The target is a PRC-barrel domain containing protein from Streptosporangium. The site consists of several strands and their adjoining loops, and the binder is a nanobody (VHH), numbered sequentially along its chain, as is the target. All structures and outcomes here are computed rather than measured.

Target sequence: MTVENLWTYRAGVFEDESLSVIGFDVETTDGVIGTVDEESNVAGDSFVVADVGFLSFGKRVLLPAAAVTRIDPHARSVHFSLGKEEIEGAPEFDENTYRSPAYRARLDDHYGRLPVA

Starting design: QVQLVESGGGMVQPGGSLRLSCAASGFTSNINAMSWVRRAPGKGPEWVSTIFWRRGSTNYADSVKGRFTISRDNAKNTLYLQMNSLKPEDTALYYCAAKVPGERPAHWGQGTQVTVSS

Co-folded model of the target and the binder:
């Protein structure tokens, strides 16, 4: 599995490539659990940073682009193939260390079995 | 910039009901979620419920499901928590919190005390 499998949006997910998803709801298989705080649309390094802090008191997690099944601009929601437990168990996002090889290895290990729809 | 003021707390007997209110003021147009969090004596904070602003989706802690209802009145810019079938273990200081995208930490009120005792 290459980094591009996790860190690349699925084909057809964006209707408008200029769309920003900051502030959108994070919709999971268990319903809405948070909101998008930051985004990266860099080729091969695409993801969102989700604020799930109400559930985990300030925790932010990095969610890979490959887990996004649909973006709904009307509802302002980003839909993930992940459940609440997978997201709450994700390695915590730290803006100072999220690029480190150790953190990225933990992300790959945590998310590395995501289904491709 | 966002200011939150809770009200509606008080003393109530077990089995009773209360409705908490949280009035939001300031620059509220960017709020994307609001929550109730409580802190019981001698315990850390416990998340109670969240309402997501645009679609009105709601989530509840298991300990309050079926007894508490979160809601919002857009015209009054006010968050509510209807608390029914109250138990002594619901005794806590209840805080309202609001999330604005890109801002950390969340905005918090000062809290309103709920005491459930005979």
């Amino acid at each position: 599995m290459t980094v591009e499998n996790l860190w690349t949006y699925r084909a057809g997910v964006f209707e408008d490539e200029s769309l920003s998803v900051i502030g959108f709801d994070v919709e999971t298989t268990d319903g809405v659990i948070g909101t998008v705080d930051e985004e990266s649309n860099v080729a091969g390094d695409s993801f969102v940073v989700a604020d799930v802090g109400f559930l985990s008191f300030g925790k932010r997690v990095l969610l890979p682009a490959a887990a996004v099944t649909r973006i709904d601009p009307h509802a302002r929601s980003v839909h993930f193939s992940l459940g609440k437990e997978e997201i709450e168990g994700a390695p915590e996002f730290d803006e100072n260390t999220y690029r480190s090889p150790a953190y990225r290895a933990r992300l790959d290990d945590h998310y590395g079995r995501l289904p491709v729809a | 910039q966002v200011q939150l003021v809770e009200s509606g707390g008080g003393m109530v007997q077990p089995g009773g009901s209360l409705r908490l209110s949280c009035a939001a003021s300031g620059f509220t147009s960017n709020i994307n979620a609001m929550s109730w969090v409580r802190r019981a004596p001698g315990k850390g904070p416990e998340w109670v419920s969240t309402i997501f602003w645009r679609r009105g989706s709601t989530n509840y802690a298991d300990s309050v499901k079926g007894r508490f209802t979160i809601s919002r009145d857009n015209a009054k810019n006010t968050l509510y928590l209807q608390m029914n079938s109250l138990k002594p273990e619901d005794t806590a200081l209840y805080y309202c919190a609001a999330k604005v995208p890109g801002e950390r930490p969340a905005h918090w009120g000062q809290g309103t005390q709920v005491t459930v005792s005979s």

Initially, the binder's CDR2 loop covers the target strand from Val32 to Thr35, with CDR1 alongside. CDR3 reaches target Asp37 and Asp51, while framework residues meet a hydrophobic target loop bearing Phe54, Leu55 and Phe57.

## Step 1: Positions 57 and 101

Combining p.Ser57Ala in CDR2 with p.Pro101Leu in CDR3 ranks higher than the start, and both substitutions are carried forward. Alanine keeps serine's contact with target Val32, while leucine adds target Ile22 to proline's contact with Gly23. Extra hydrophobic packing may outweigh the loss of two binder residues' polar links to target Asp37, but neither substitution is tested alone.

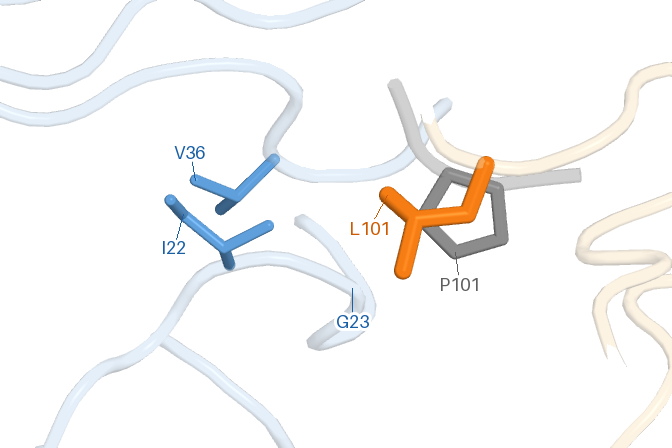
The p.Pro101Leu substitution, with the old side chain gray, the new one orange, and target Ile22, Gly23 and Val36 blue. These views use one predicted model apiece and draw its polar contacts as dashes; the text counts only contacts that most of the models share.

## Step 2: Positions 52 and 57

The CDR2 pair p.Phe52Met and p.Ala57Val is inferior by the score to the best design so far. Phenylalanine spans target Val32 to Thr35, whereas methionine retains only Gly34 of that stretch. Both new residues reach target Phe54, which apparently does not compensate.

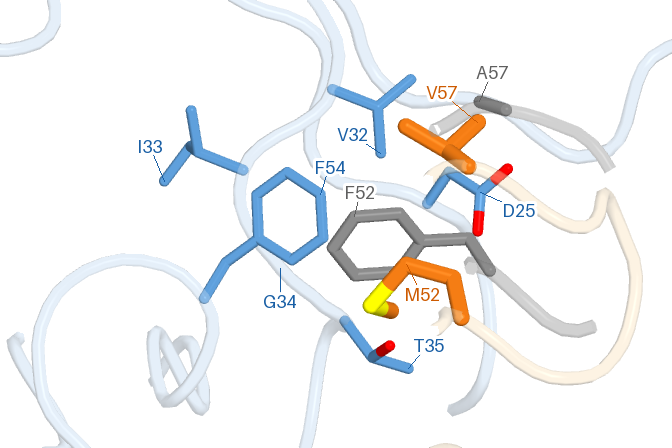
The p.Phe52Met and p.Ala57Val substitutions beside target Val32 to Thr35 and Phe54.

## Step 3: Positions 32 and 55

With p.Asn32Leu in CDR1 and p.Arg55Trp in CDR2, the design ranks lower. Binder position 32 moves from target Thr35 to Gly23. Tryptophan gives up arginine's salt bridges to target Asp25 and Glu27 and lies against His74 and Ala75. The binder shifts, perhaps to accommodate the bulky ring, and new salt bridges to target Asp37 do not rescue it.

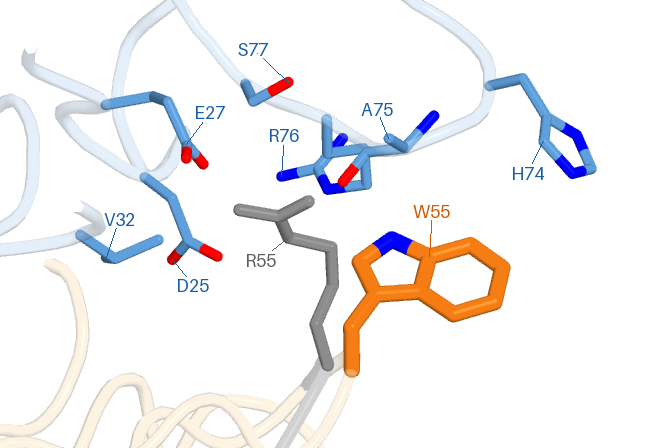
The p.Arg55Trp substitution near target Asp25, Glu27, His74 and Ala75.

## Step 4: Position 104

By the model, p.Arg104Asn in CDR3 makes the design less likely to bind. Arginine rests against target Arg60 despite their shared charge, while the shorter asparagine only grazes target Gly58 and Arg60. Packing may matter more here than relief from repulsion.

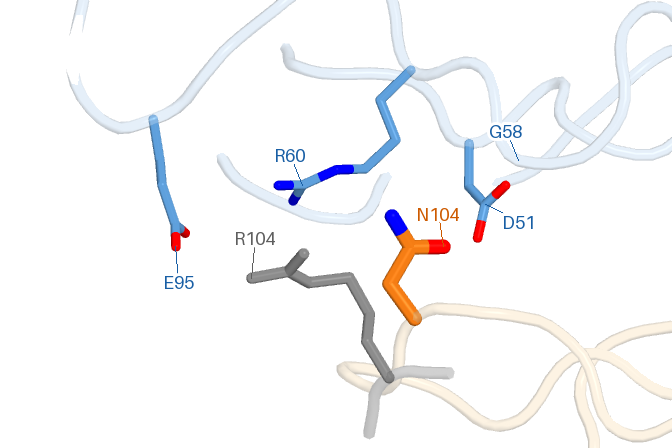
The p.Arg104Asn substitution near target Gly58 and Arg60.

## Step 5: Position 55

The CDR2 substitution p.Arg55Tyr ranks far lower. It removes the charge that pairs with target Asp25 and Glu27 and introduces a rigid ring. No reliable complex is predicted, so contacts cannot establish the cause.

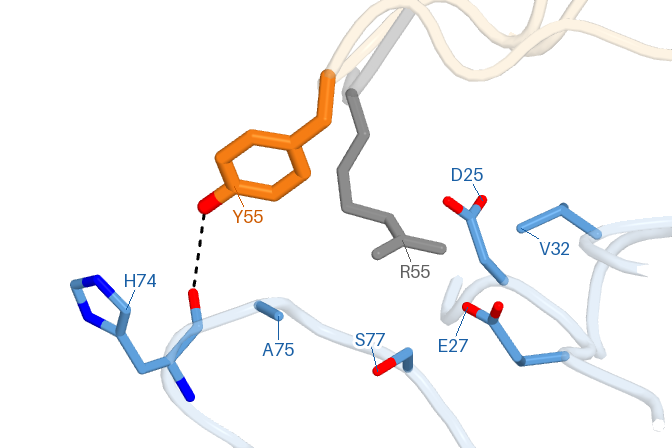
The p.Arg55Tyr substitution with target Asp25, Glu27 and Ala75.

## Step 6: Position 52

On its own, p.Phe52Leu in CDR2 is far inferior by the score. The model can no longer place the binder with confidence. Target Gly34 has no side chain, so the strand plausibly offers a flat surface that suits phenylalanine's ring better than branched leucine.

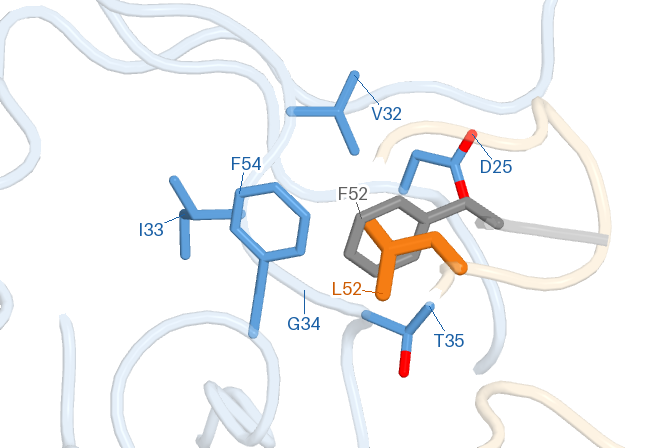
The p.Phe52Leu substitution over target Val32 to Thr35.

## Step 7: Positions 52 and 59

Pairing p.Phe52Leu with p.Asn59Ser, also in CDR2, ranks far below the best design so far. Binder Asn59 ordinarily hydrogen-bonds to the backbone of target Val32 and touches target Phe54, but this variant has no dependable placement. Leucine alone does the same, leaving serine's effect unknown.

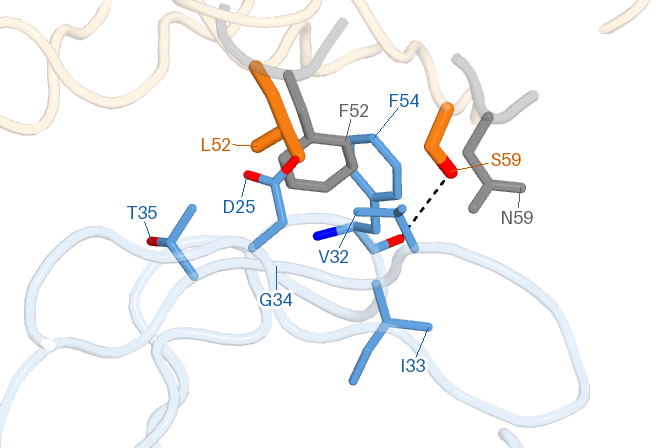
The p.Phe52Leu and p.Asn59Ser substitutions beside target Val32 to Thr35 and Phe54.

## Step 8: Position 54

The design with p.Arg54Asn in CDR2 is more likely to bind, by the model, and becomes the best design so far. Arginine places a positive charge beside target Arg76. Neutral asparagine instead hydrogen-bonds to target Arg76, Asp25 and the Gly23 backbone. Replacing repulsion with these bonds probably explains the gain, even though binder Arg55 loses its salt bridge to target Asp25.

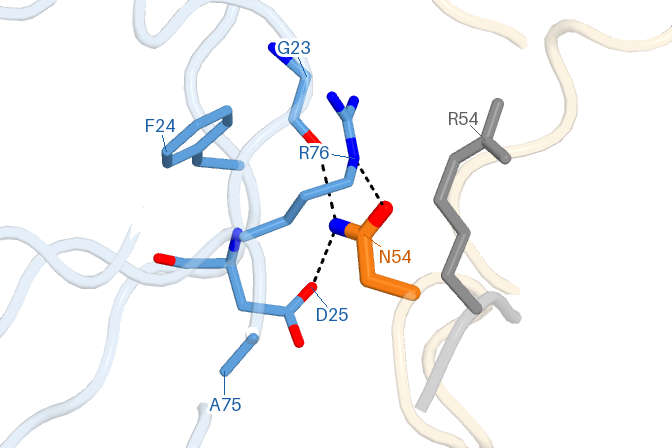
The p.Arg54Asn substitution among target Gly23, Asp25 and Arg76.

## Step 9: Position 32

The ranking is essentially unchanged by p.Asn32Arg in CDR1, which is not retained. Arginine adds contact with target Gly23, but loses asparagine's hydrogen bond to Thr35 and approaches the like charge of target Arg76. Binder Arg55 also loses its salt bridge to target Glu27. Gains and losses may roughly cancel.

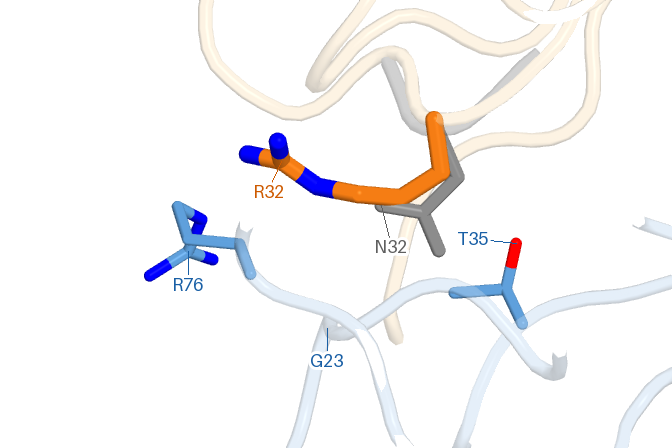
The p.Asn32Arg substitution near target Gly23, Thr35 and Arg76.

## Step 10: Positions 52 and 59

Together, p.Phe52Gln and p.Asn59Gly in CDR2 leave the design far less likely to bind, by the model. They remove the ring covering the target strand and the amide bonded to the backbone of target Val32. Either loss could contribute, and no trustworthy arrangement emerges to distinguish them.

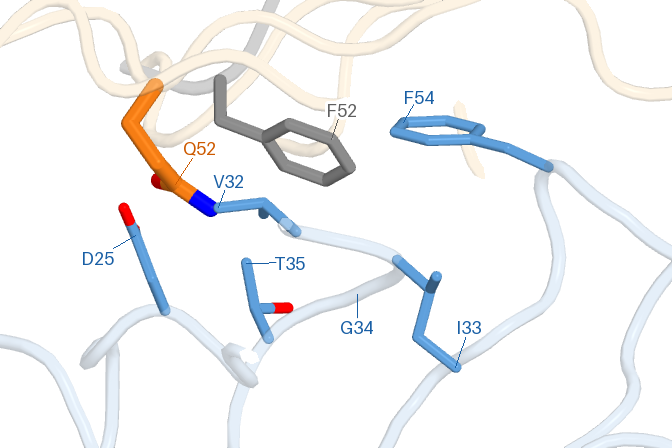
The p.Phe52Gln substitution with target Val32 to Thr35 and Phe54.

## Step 11: Positions 32 and 104

A variant carrying p.Asn32Gly in CDR1 and p.Arg104Tyr in CDR3 ranks far lower. Glycine loses the hydrogen bond and most of the contact with target Thr35. Tyrosine rests on target Gly58, without arginine's hydrogen bond to that backbone or its packing against target Arg60. The drop may reflect weakening at both positions.

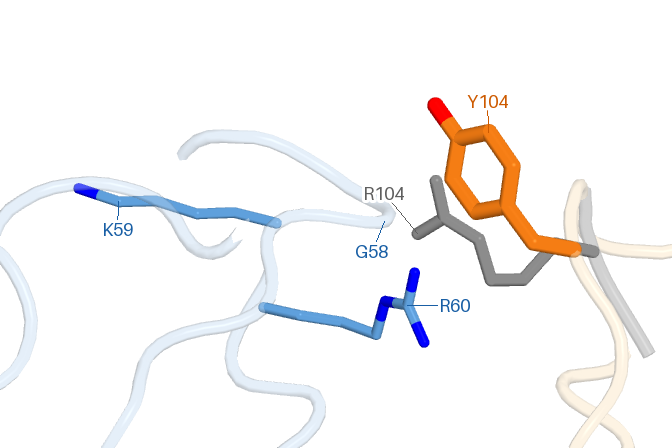
The p.Arg104Tyr substitution beside target Gly58, Lys59 and Arg60.

## Step 12: Positions 52 and 106

By the score, p.Phe52Trp in CDR2 with p.Ala106Ile in CDR3 is inferior. Tryptophan still covers target Val32 to Gly34 but loses Thr35 and Phe54. Isoleucine only brushes target Phe54, where alanine has no consistent contact. The larger ring may fit less well, although its effect is not isolated.

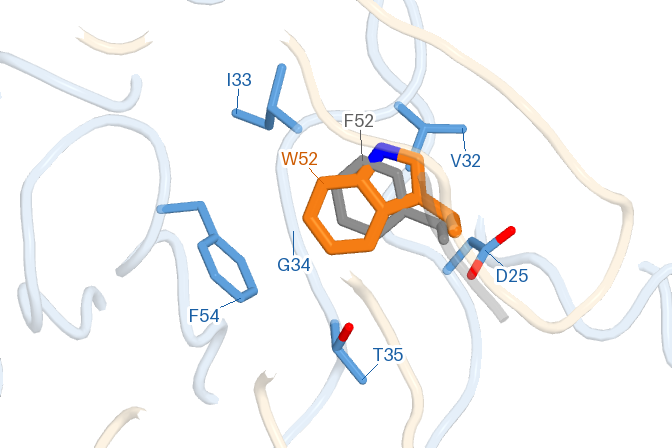
The p.Phe52Trp substitution with target Val32 to Thr35 and Phe54.

## Step 13: Positions 32 and 55

The combination of p.Asn32Leu in CDR1 and p.Arg55Gln in CDR2 is superior by the score, and both are kept. Leucine trades the hydrogen bond to target Thr35 for packing across Gly23 and Thr35. Glutamine stays against target Ala75 without arginine's salt bridge to Glu27, and binder Lys99 regains its pairing with target Asp37. The contrast with step 3 suggests that glutamine suits this position better than tryptophan, though binder position 54 also differs.

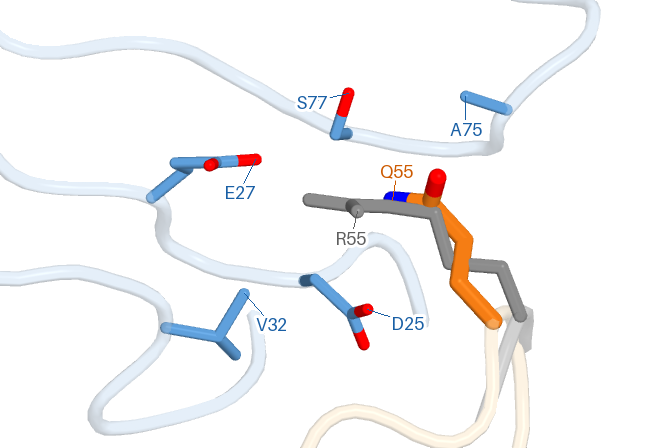
The p.Arg55Gln substitution near target Asp25, Glu27 and Ala75.

## Step 14: Positions 32 and 54

Introducing p.Leu32Tyr in CDR1 and p.Asn54Ser in CDR2 gives a design that ranks far lower. Tyrosine keeps target Thr35 but loses Gly23. Serine hydrogen-bonds to target Asp25 but seems too short to reproduce asparagine's bonds to Gly23 and Arg76. The salt bridge from binder Lys99 to target Asp37 also disappears, so several losses may contribute.

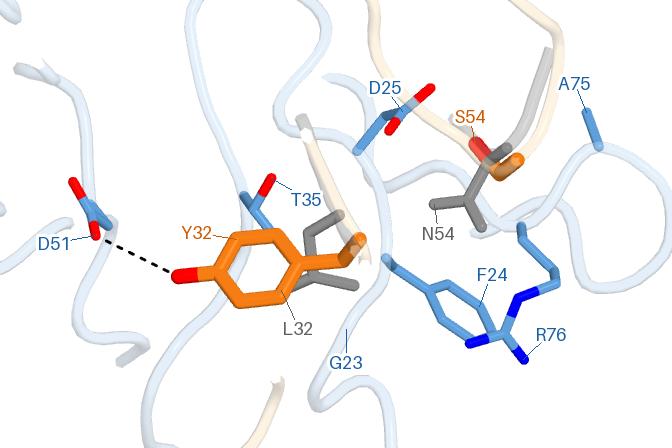
The p.Leu32Tyr and p.Asn54Ser substitutions among target Gly23, Asp25, Thr35 and Arg76.

## Step 15: Positions 52 and 54

The model rates the CDR2 variant with p.Phe52Glu and p.Asn54Gln far less likely to bind. A charge replaces the ring on the target strand, and a longer amide replaces the one bonded to target Gly23, Asp25 and Arg76. Either could be disruptive, but the predicted complex is too uncertain to interpret.

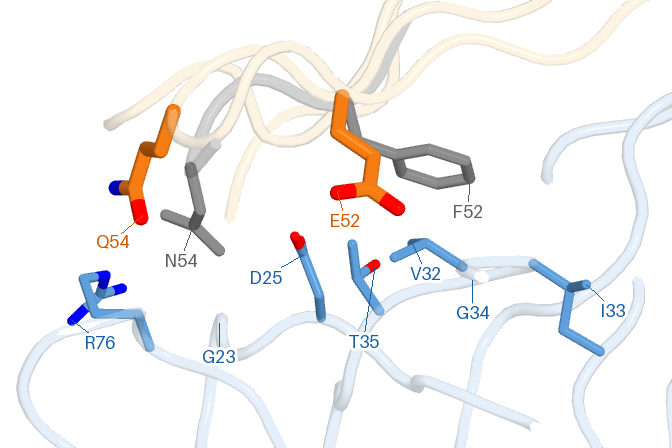
The p.Phe52Glu and p.Asn54Gln variant laid onto the earlier design's pose, with target Gly23, Asp25, Val32 to Thr35 and Arg76.

## Step 16: Position 55

With p.Gln55Gly in CDR2, the design ranks about level with the best design so far, and glutamine stays. Glycine gives up the contact with target Ala75 and scarcely reaches Asp25, suggesting that glutamine's packing contributes little.

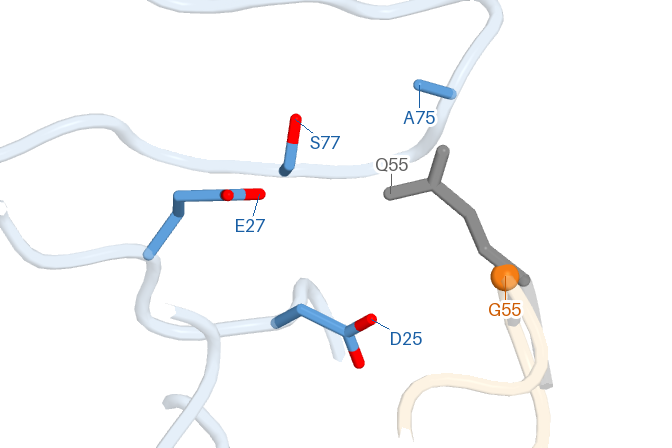
The p.Gln55Gly substitution near target Asp25 and Ala75.

## The resulting design

The best design overall comes from step 13 and carries p.Asn32Leu, p.Arg54Asn, p.Arg55Gln, p.Ser57Ala and p.Pro101Leu. It ranks far higher than the start, and its interface is predicted with confidence.

Final design: QVQLVESGGGMVQPGGSLRLSCAASGFTSNILAMSWVRRAPGKGPEWVSTIFWNQGATNYADSVKGRFTISRDNAKNTLYLQMNSLKPEDTALYYCAAKVLGERPAHWGQGTQVTVSS

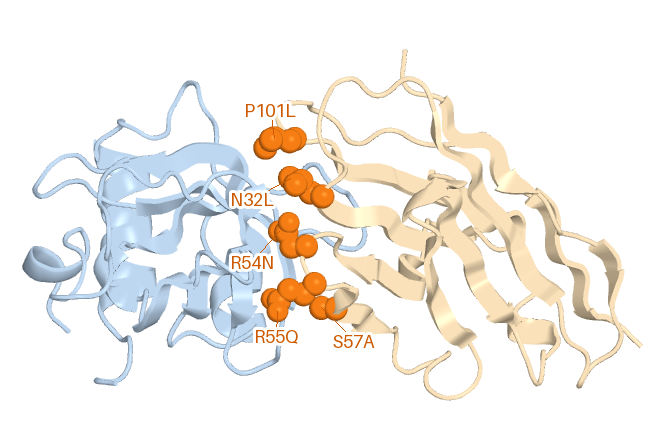
The whole final complex, with the target pale blue, the binder pale orange and side chains that differ from the start as orange spheres.

The predictions favor a binder anchored by CDR2, with phenylalanine at position 52 across target Val32 to Thr35 and asparagine at 54 linking target Gly23, Asp25 and Arg76. In support, binder Lys99 pairs with target Asp37 and Asp51, Arg104 lies along target Arg60, and binder Trp47 meets the hydrophobic target loop. Leucines at binder positions 32 and 101 and alanine at 57 belong to favored pairs, though their separate contributions are unresolved. Binder position 55 accepts glutamine or glycine and needs no charge. The predictions disfavor replacing the binder's Phe52 or Arg104, placing a positive charge at its position 54, or putting a large aromatic side chain at 55.